# A minibinder against a Chloroflexota DUF4177 protein

The target was a DUF4177 domain-containing protein from Chloroflexota, possibly a single domain of it.

Target sequence: MAEELTKWEYRVLTIGSIFGTKDENIQATLNEWGEEGWEATHVYTPEGSGKVTLVARRPMTDRARRLRSMPRSVIGD

Starting minibinder: HVRLRRFEFDPATLTLRLIYDGGGAPAEVVITILRANPARDRYDVRVVYRDANGNEIVEEIPNVSAETIREIRAEIVRRLAAQ

In silico complex, binder last:
């Protein structure tokens, strides 16, 4: 069977500081990402940092693929 | 006891320099806004200061609220005052 593979778009961001990471910072970031279709897949703390690394992905849709292949002036911003 | 001696703001670079005195040598905390989204209260900032050992610390802190920026500044000052 010729398979049409799902293409995944990934996003990674380390948030927080050496002073730690507030729950509010994590929640705000995840909710903003959720509005753009991102699903968090991993959350981890780099050792000794007080920071949090967020990893998320979303499938590339046919609509999203078409938009990326078009000039921005055609899309209308 | 560490006190804010003066501050300087450069609107061209969005950089705030805070100068504290009273804990021995003068202490300086520099905060630069790298990205601003005021509608969501989200900011990327760079904070530069010297720690208790004299090492220059540079922290780039993404996607934080204005309140969190103020808390980070206050925590740096508390740590400097404890020396």
């Amino acid at each position: 069977m010729a398979e049409e593979l799902t293409k995944w778009e990934y996003r990674v961001l380390t948030i927080g500081s050496i002073f730690g990471t507030k729950d509010e910072n994590i929640q705000a970031t995840l909710n903003e990402w959720g509005e753009e279709g991102w699903e968090a897949t991993h959350v981890y703390t780099p050792e000794g940092s007080g920071k949090v690394t967020l990893v998320a992905r979303r499938p590339m849709t046919d609509r999203a693929r078409r938009l990326r292949s078009m000039p921005r002036s055609v899309i209308g911003d | 006891h560490v006190r804010l001696r003066r501050f300087e703001f450069d609107p061209a670079t969005l950089t705030l320099r805070l100068i504290y005195d009273g804990g021995g040598a003068p202490a300086e905390v520099v905060i630069t806004i790298l990205r601003a989204n005021p509608a969501r209260d989200r900011y990327d900032v760079r904070v530069v200061y010297r720690d208790a050992n004299g090492n220059e610390i540079v922290e780039e802190i993404p996607n934080v609220s204005a309140e969190t920026i103020r808390e980070i500044r206050a925590e740096i000052v508390r740590r400097l005052a404890a020396q």

The 83-residue binder set strand 5 against the target's L13–I18 stretch and K51, while helix 1 and Y49 gathered around target F19. Binder R40, R42 and N63 met the target helix running through N25, E32 and E35. Nothing was made or assayed: all structures and binding effects are computed.

Each design was compared with the parent sequence, meaning the best one up to that point. Substitutions always refer to the binder.

## The loop after strand 5 and the binder's body

V64T altered a loop valine that grazed target N25. The result: a predicted better binder, and the new parent sequence. Threonine also only brushed N25, but binder R42 and T68 now hydrogen-bonded to it and E59 reached target S17, while R40 lost target E32 and R42 its salt bridge to E24. The benefit was probably indirect.

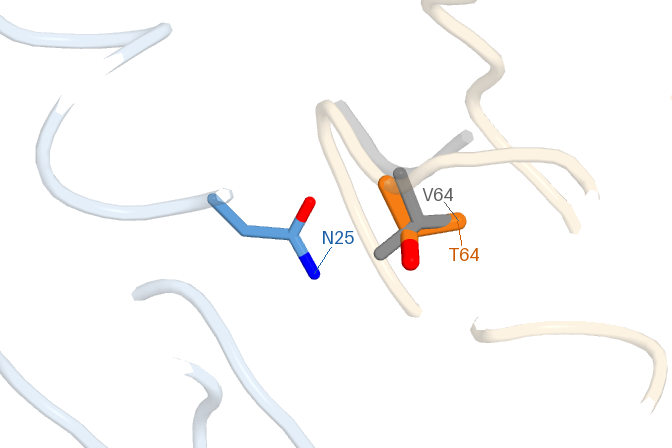
V64T beside target N25, with the old side chain gray, the new one orange and the target blue. In every panel, a dashed line is a polar contact in that particular model; some don't hold up in repeat predictions, and the text doesn't count them.

P62V replaced a loop proline resting on target L13 and I15. Once it was made, the modelled interaction was essentially preserved, and the parent stayed. Valine kept only L13, which suggests that this contact sufficed.

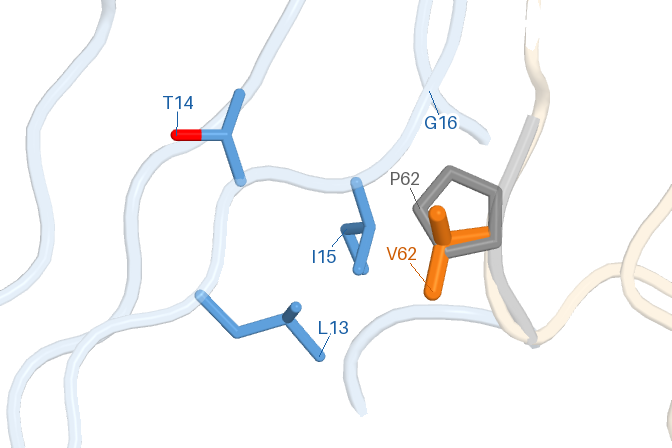
P62V with target L13, T14, I15 and G16.

I19T+V45I changed residues on strands 2 and 4 that had no lasting contact with the target. With this pair included, the binder was predicted to underperform the parent. Neither new residue reached the target, though binder E59 slipped off target I18 and E71 settled against K22. The fold may have shifted, but neither substitution can be singled out.

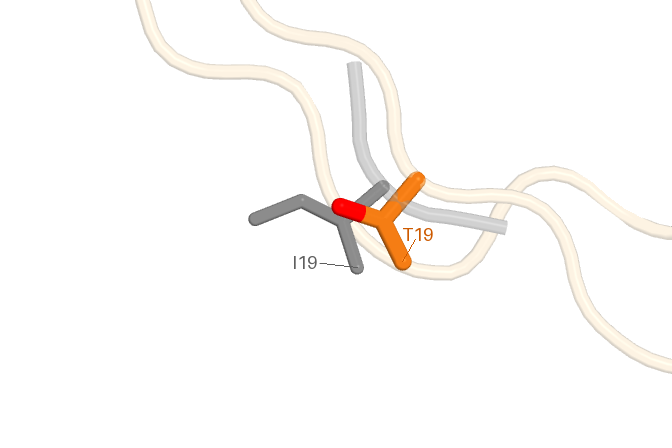
I19T, with no target residue near enough to draw.

I57V+P62V combined a strand 5 position clear of the target with the proline over target L13 and I15. The pair was expected to leave affinity intact, and was not kept. V57 skimmed target I18 and V62 again held L13, apparently minor adjustments.

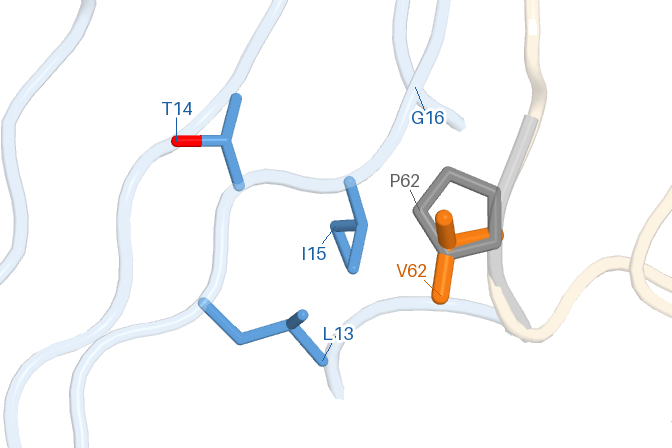
P62V in the double substitution, with target L13, T14, I15 and G16.

A39E put a charge on a loop alanine that stood off the target. There was reason to expect neither stronger nor weaker binding, so the parent stood. The glutamate found no partner either, which probably explains the indifference.

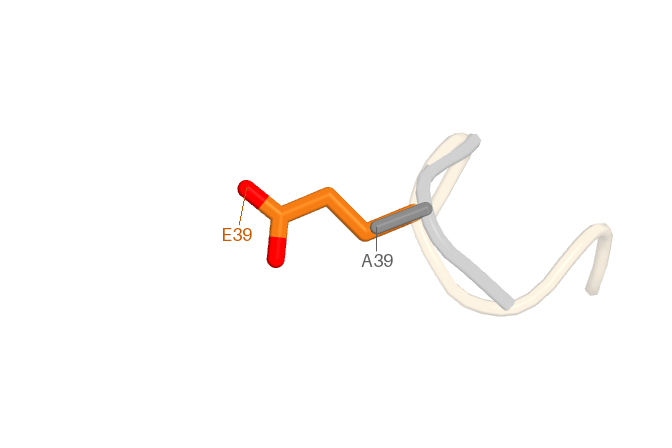
A39E, with no target residue close enough to show.

## Helix 1 and the charged contacts

E71L+E75Q changed helix 1, where E71 formed a salt bridge with target K22 and E75 lay against F19. The prediction: a far worse binder. Q75 still met F19, but L71 merely grazed K22. The lost charge pair is the likelier cause, although it was not isolated.

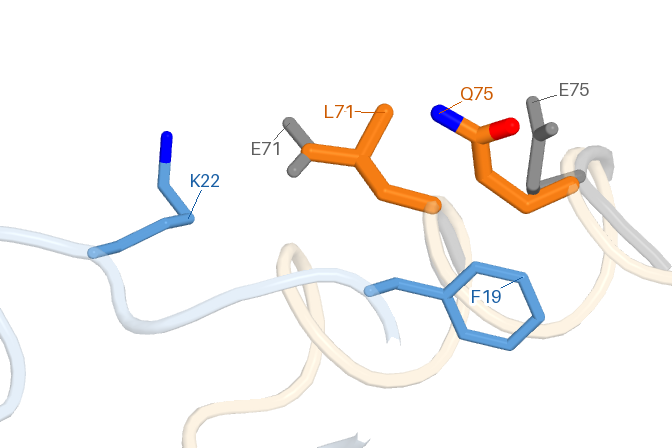
E71L+E75Q with target F19 and K22.

I76V trimmed a helix 1 isoleucine touching target F19. Once it was made, the computed interaction was undermined. Valine still reached the ring, so the contacts offer no clear explanation.

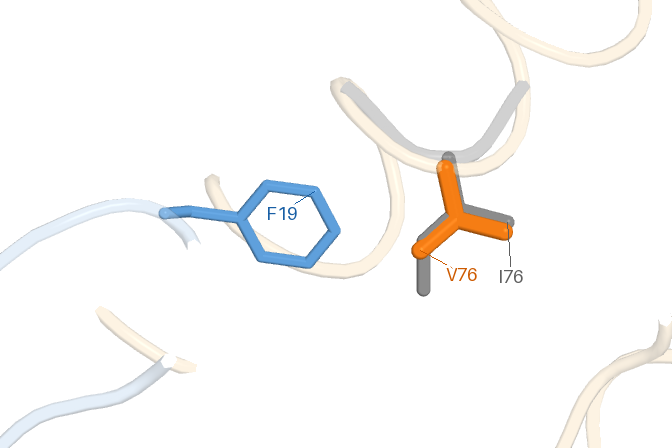
I76V against target F19.

R40W+E67R replaced a loop arginine paired with target E35 and a helix 1 glutamate paired with K22. With both included, the binder was predicted to fall far below the parent, and could not be placed reliably. Tryptophan cannot form a salt bridge, and arginine would repel lysine; either could have been responsible.

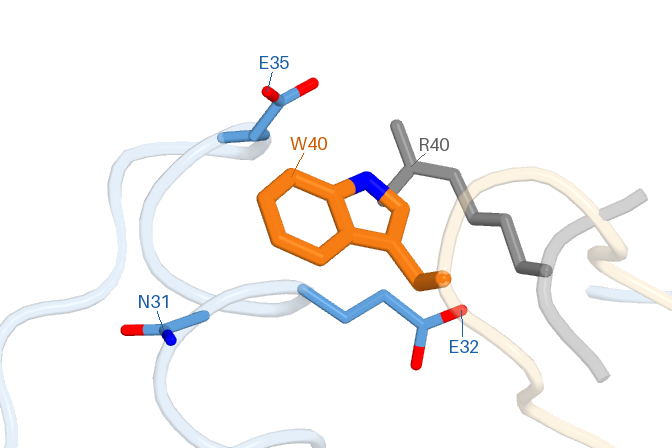
R40W with target N31, E32 and E35.

## Strand 5 and position 68

E59G removed a strand 5 side chain that lay against target S17 and I18 and paired with K51. It was expected to lower affinity sharply, and the binding mode became uncertain. Glycine offers neither charge nor side-chain surface, and may also have loosened the strand.

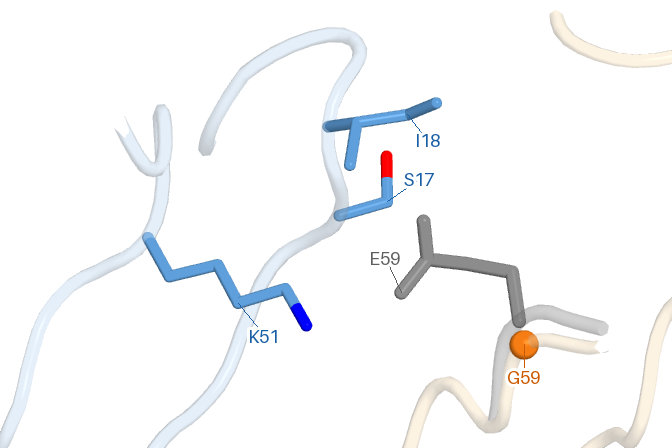
E59G laid onto the parent's pose, with target S17, I18 and K51.

T68A changed the helix 1 threonine that touched target K22 and hydrogen-bonded to N25. There was reason to expect much weaker binding. No dependable complex emerged, plausibly because alanine lacks the hydroxyl for N25.

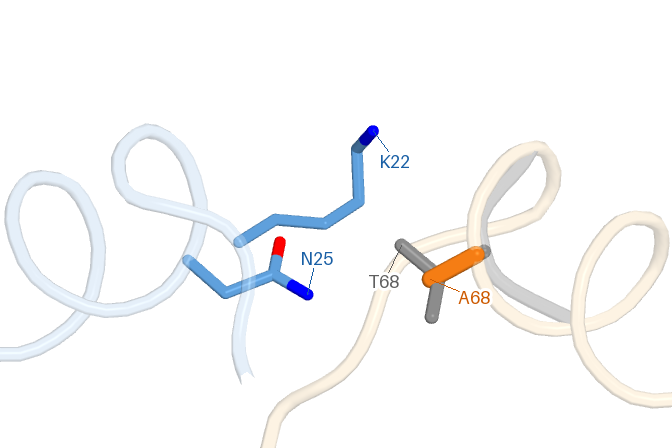
T68A with target K22 and N25.

I61L swapped a strand 5 isoleucine, which rested on target S17, for its isomer. The outcome: a far worse binder in the model. Leucine still touched S17, leaving the loss unexplained by contacts; perhaps the strand favored isoleucine's β-branched shape.

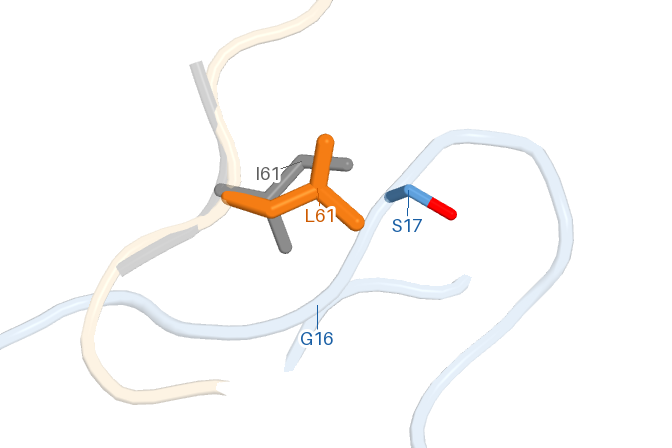
I61L with target G16 and S17.

T68P again replaced the threonine facing target K22 and N25. Once it was made, the predicted interaction was severely undermined, with no trustworthy placement. Proline also lacks the hydroxyl, and may have disturbed the helix.

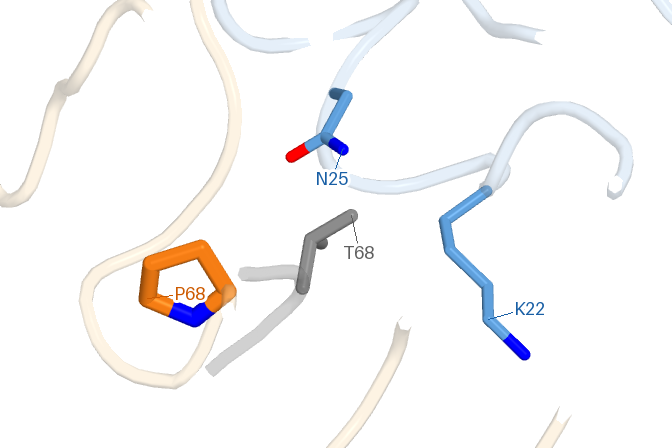
T68P with target K22 and N25.

E59D+I76V shortened both the acid facing target S17, I18 and K51 and the isoleucine on F19. With this pair included, the binder was predicted to outbind the parent, and it took the parent's place. D59 kept those partners and added hydrogen bonds to S17 and the I18 backbone, while V76 stayed on F19. Binder E60 gained a backbone hydrogen bond to target K51, I61 reached G16, and I72 reached S17. Since I76V alone had been unfavorable, the gain pointed to aspartate, whose shorter reach probably drew the strand closer to the target loop.

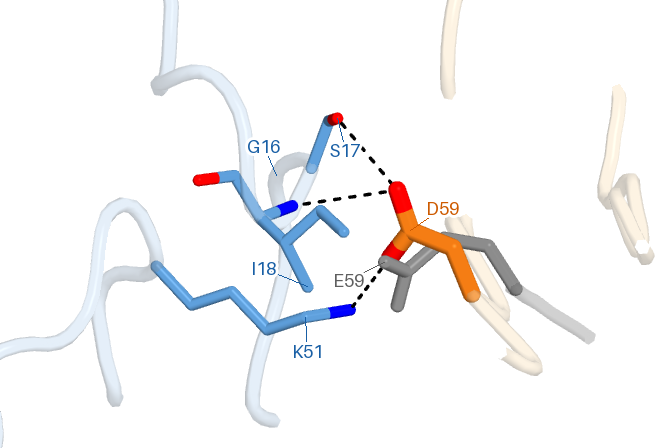
E59D with target G16, S17, I18 and K51.

T68W put a bulky ring in place of the threonine bonded to target N25. It was expected to lower affinity greatly. Tryptophan leaned on target K22, but the N25 bond was gone. All the replacements tried here lacked the hydroxyl, suggesting that this bond mattered.

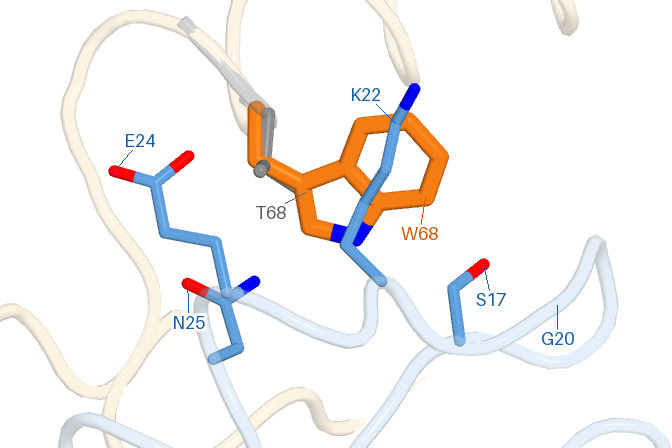
T68W with target S17, G20, K22, E24 and N25.

## Around the target's S17–F19 loop

I72V shortened a helix 1 residue touching target S17 and F19. There was reason to expect stronger binding, and this design became the parent sequence. Valine kept F19 and let go of S17. No contact was gained, but the smaller side chain may have eased crowding against the loop.

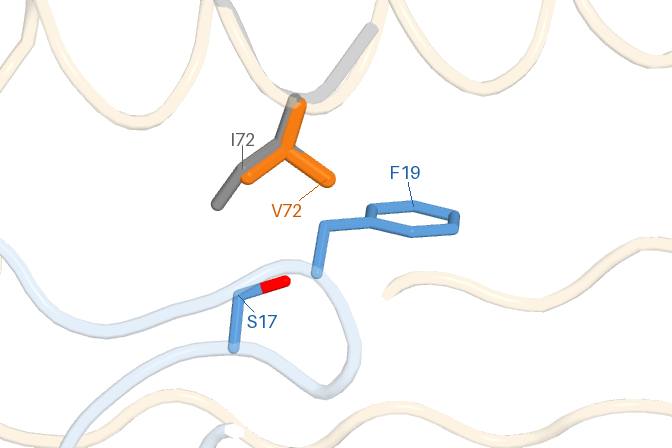
I72V with target S17 and F19.

E60D+P62F changed the strand 5 residue with a backbone bond to target K51, along with the proline on L13. The forecast: a far worse binder, with no well-defined position on the target. Phenylalanine may have been too large where valine had fitted, or aspartate may have unsettled the strand.

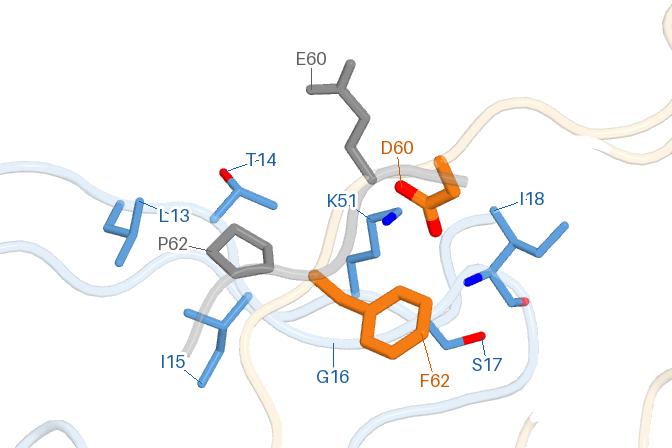
E60D+P62F laid onto the parent's pose, with target L13 through I18 and K51.

I61L+V76L introduced leucines at the residue touching target G16 and S17 and at the valine on F19. Once they were in, the modelled interaction was badly undermined. L61 kept only S17 and L76 stayed on F19, while binder Y49 lost F19 and D59 lost its hydrogen bond to S17. I61L had been costly by itself, so it could account for this without V76L.

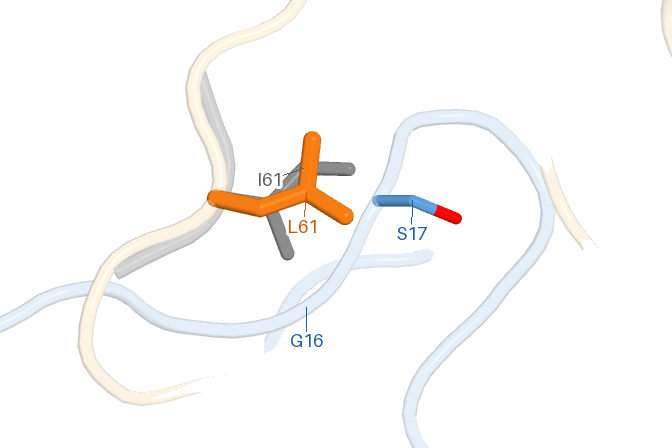
I61L in the double substitution, with target G16 and S17.

## The target helix at T29 and E32

N63L replaced a loop asparagine hydrogen-bonded to target T29 and E32. With leucine included, the binder was predicted to trail the parent by a wide margin and could not be positioned with confidence. A hydrocarbon side chain would presumably leave those polar groups unsatisfied.

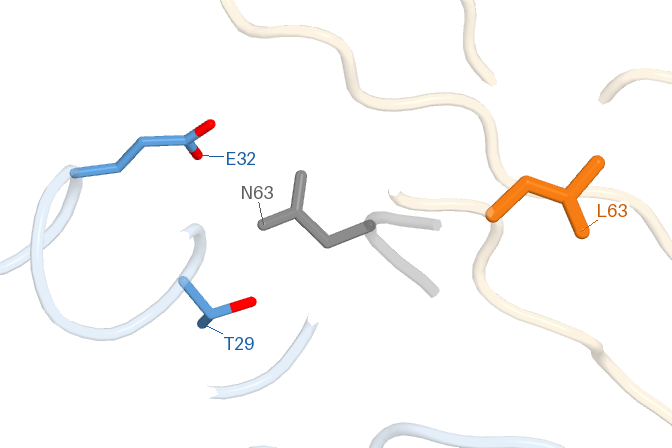
N63L laid onto the parent's pose, with target T29 and E32.

## What the target wants

The best design carried E59D+V64T+I72V+I76V. It was predicted to bind far better than the start, through a confidently modelled interface.

Final sequence: HVRLRRFEFDPATLTLRLIYDGGGAPAEVVITILRANPARDRYDVRVVYRDANGNEIVDEIPNTSAETIREVRAEVVRRLAAQ

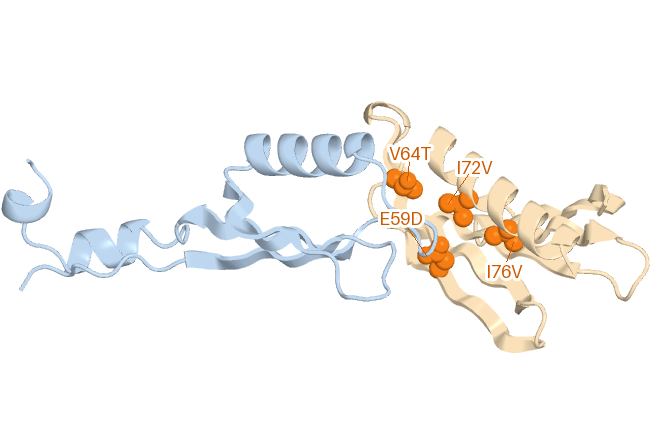
The final complex, with the target pale blue, the binder pale orange and the side chains changed from the start as orange spheres.

Along the target's G16–I18 loop, the predictions favored a short acid at binder position 59, reaching S17, I18 and K51, and isoleucine at 61. Target F19 sat among binder Y49, V72, E75, V76 and R79. Valine was preferred at 72, but at 76 it was carried forward only in company with D59.

Against the target helix, the predictions favored small hydrogen-bonding side chains: T68 for N25 and N63 for T29 and E32, with T64 helping indirectly. They also supported keeping binder E67 and E71 opposite target K22, and R40 opposite E35, although these were changed only in paired substitutions and E67 lay near the like-charged target E24.

Positions 39, 57 and 62 tolerated the modest changes tried. The models argued against glycine at 59, leucine at 61, and trading the polar groups at 63 or 68 for hydrophobic ones.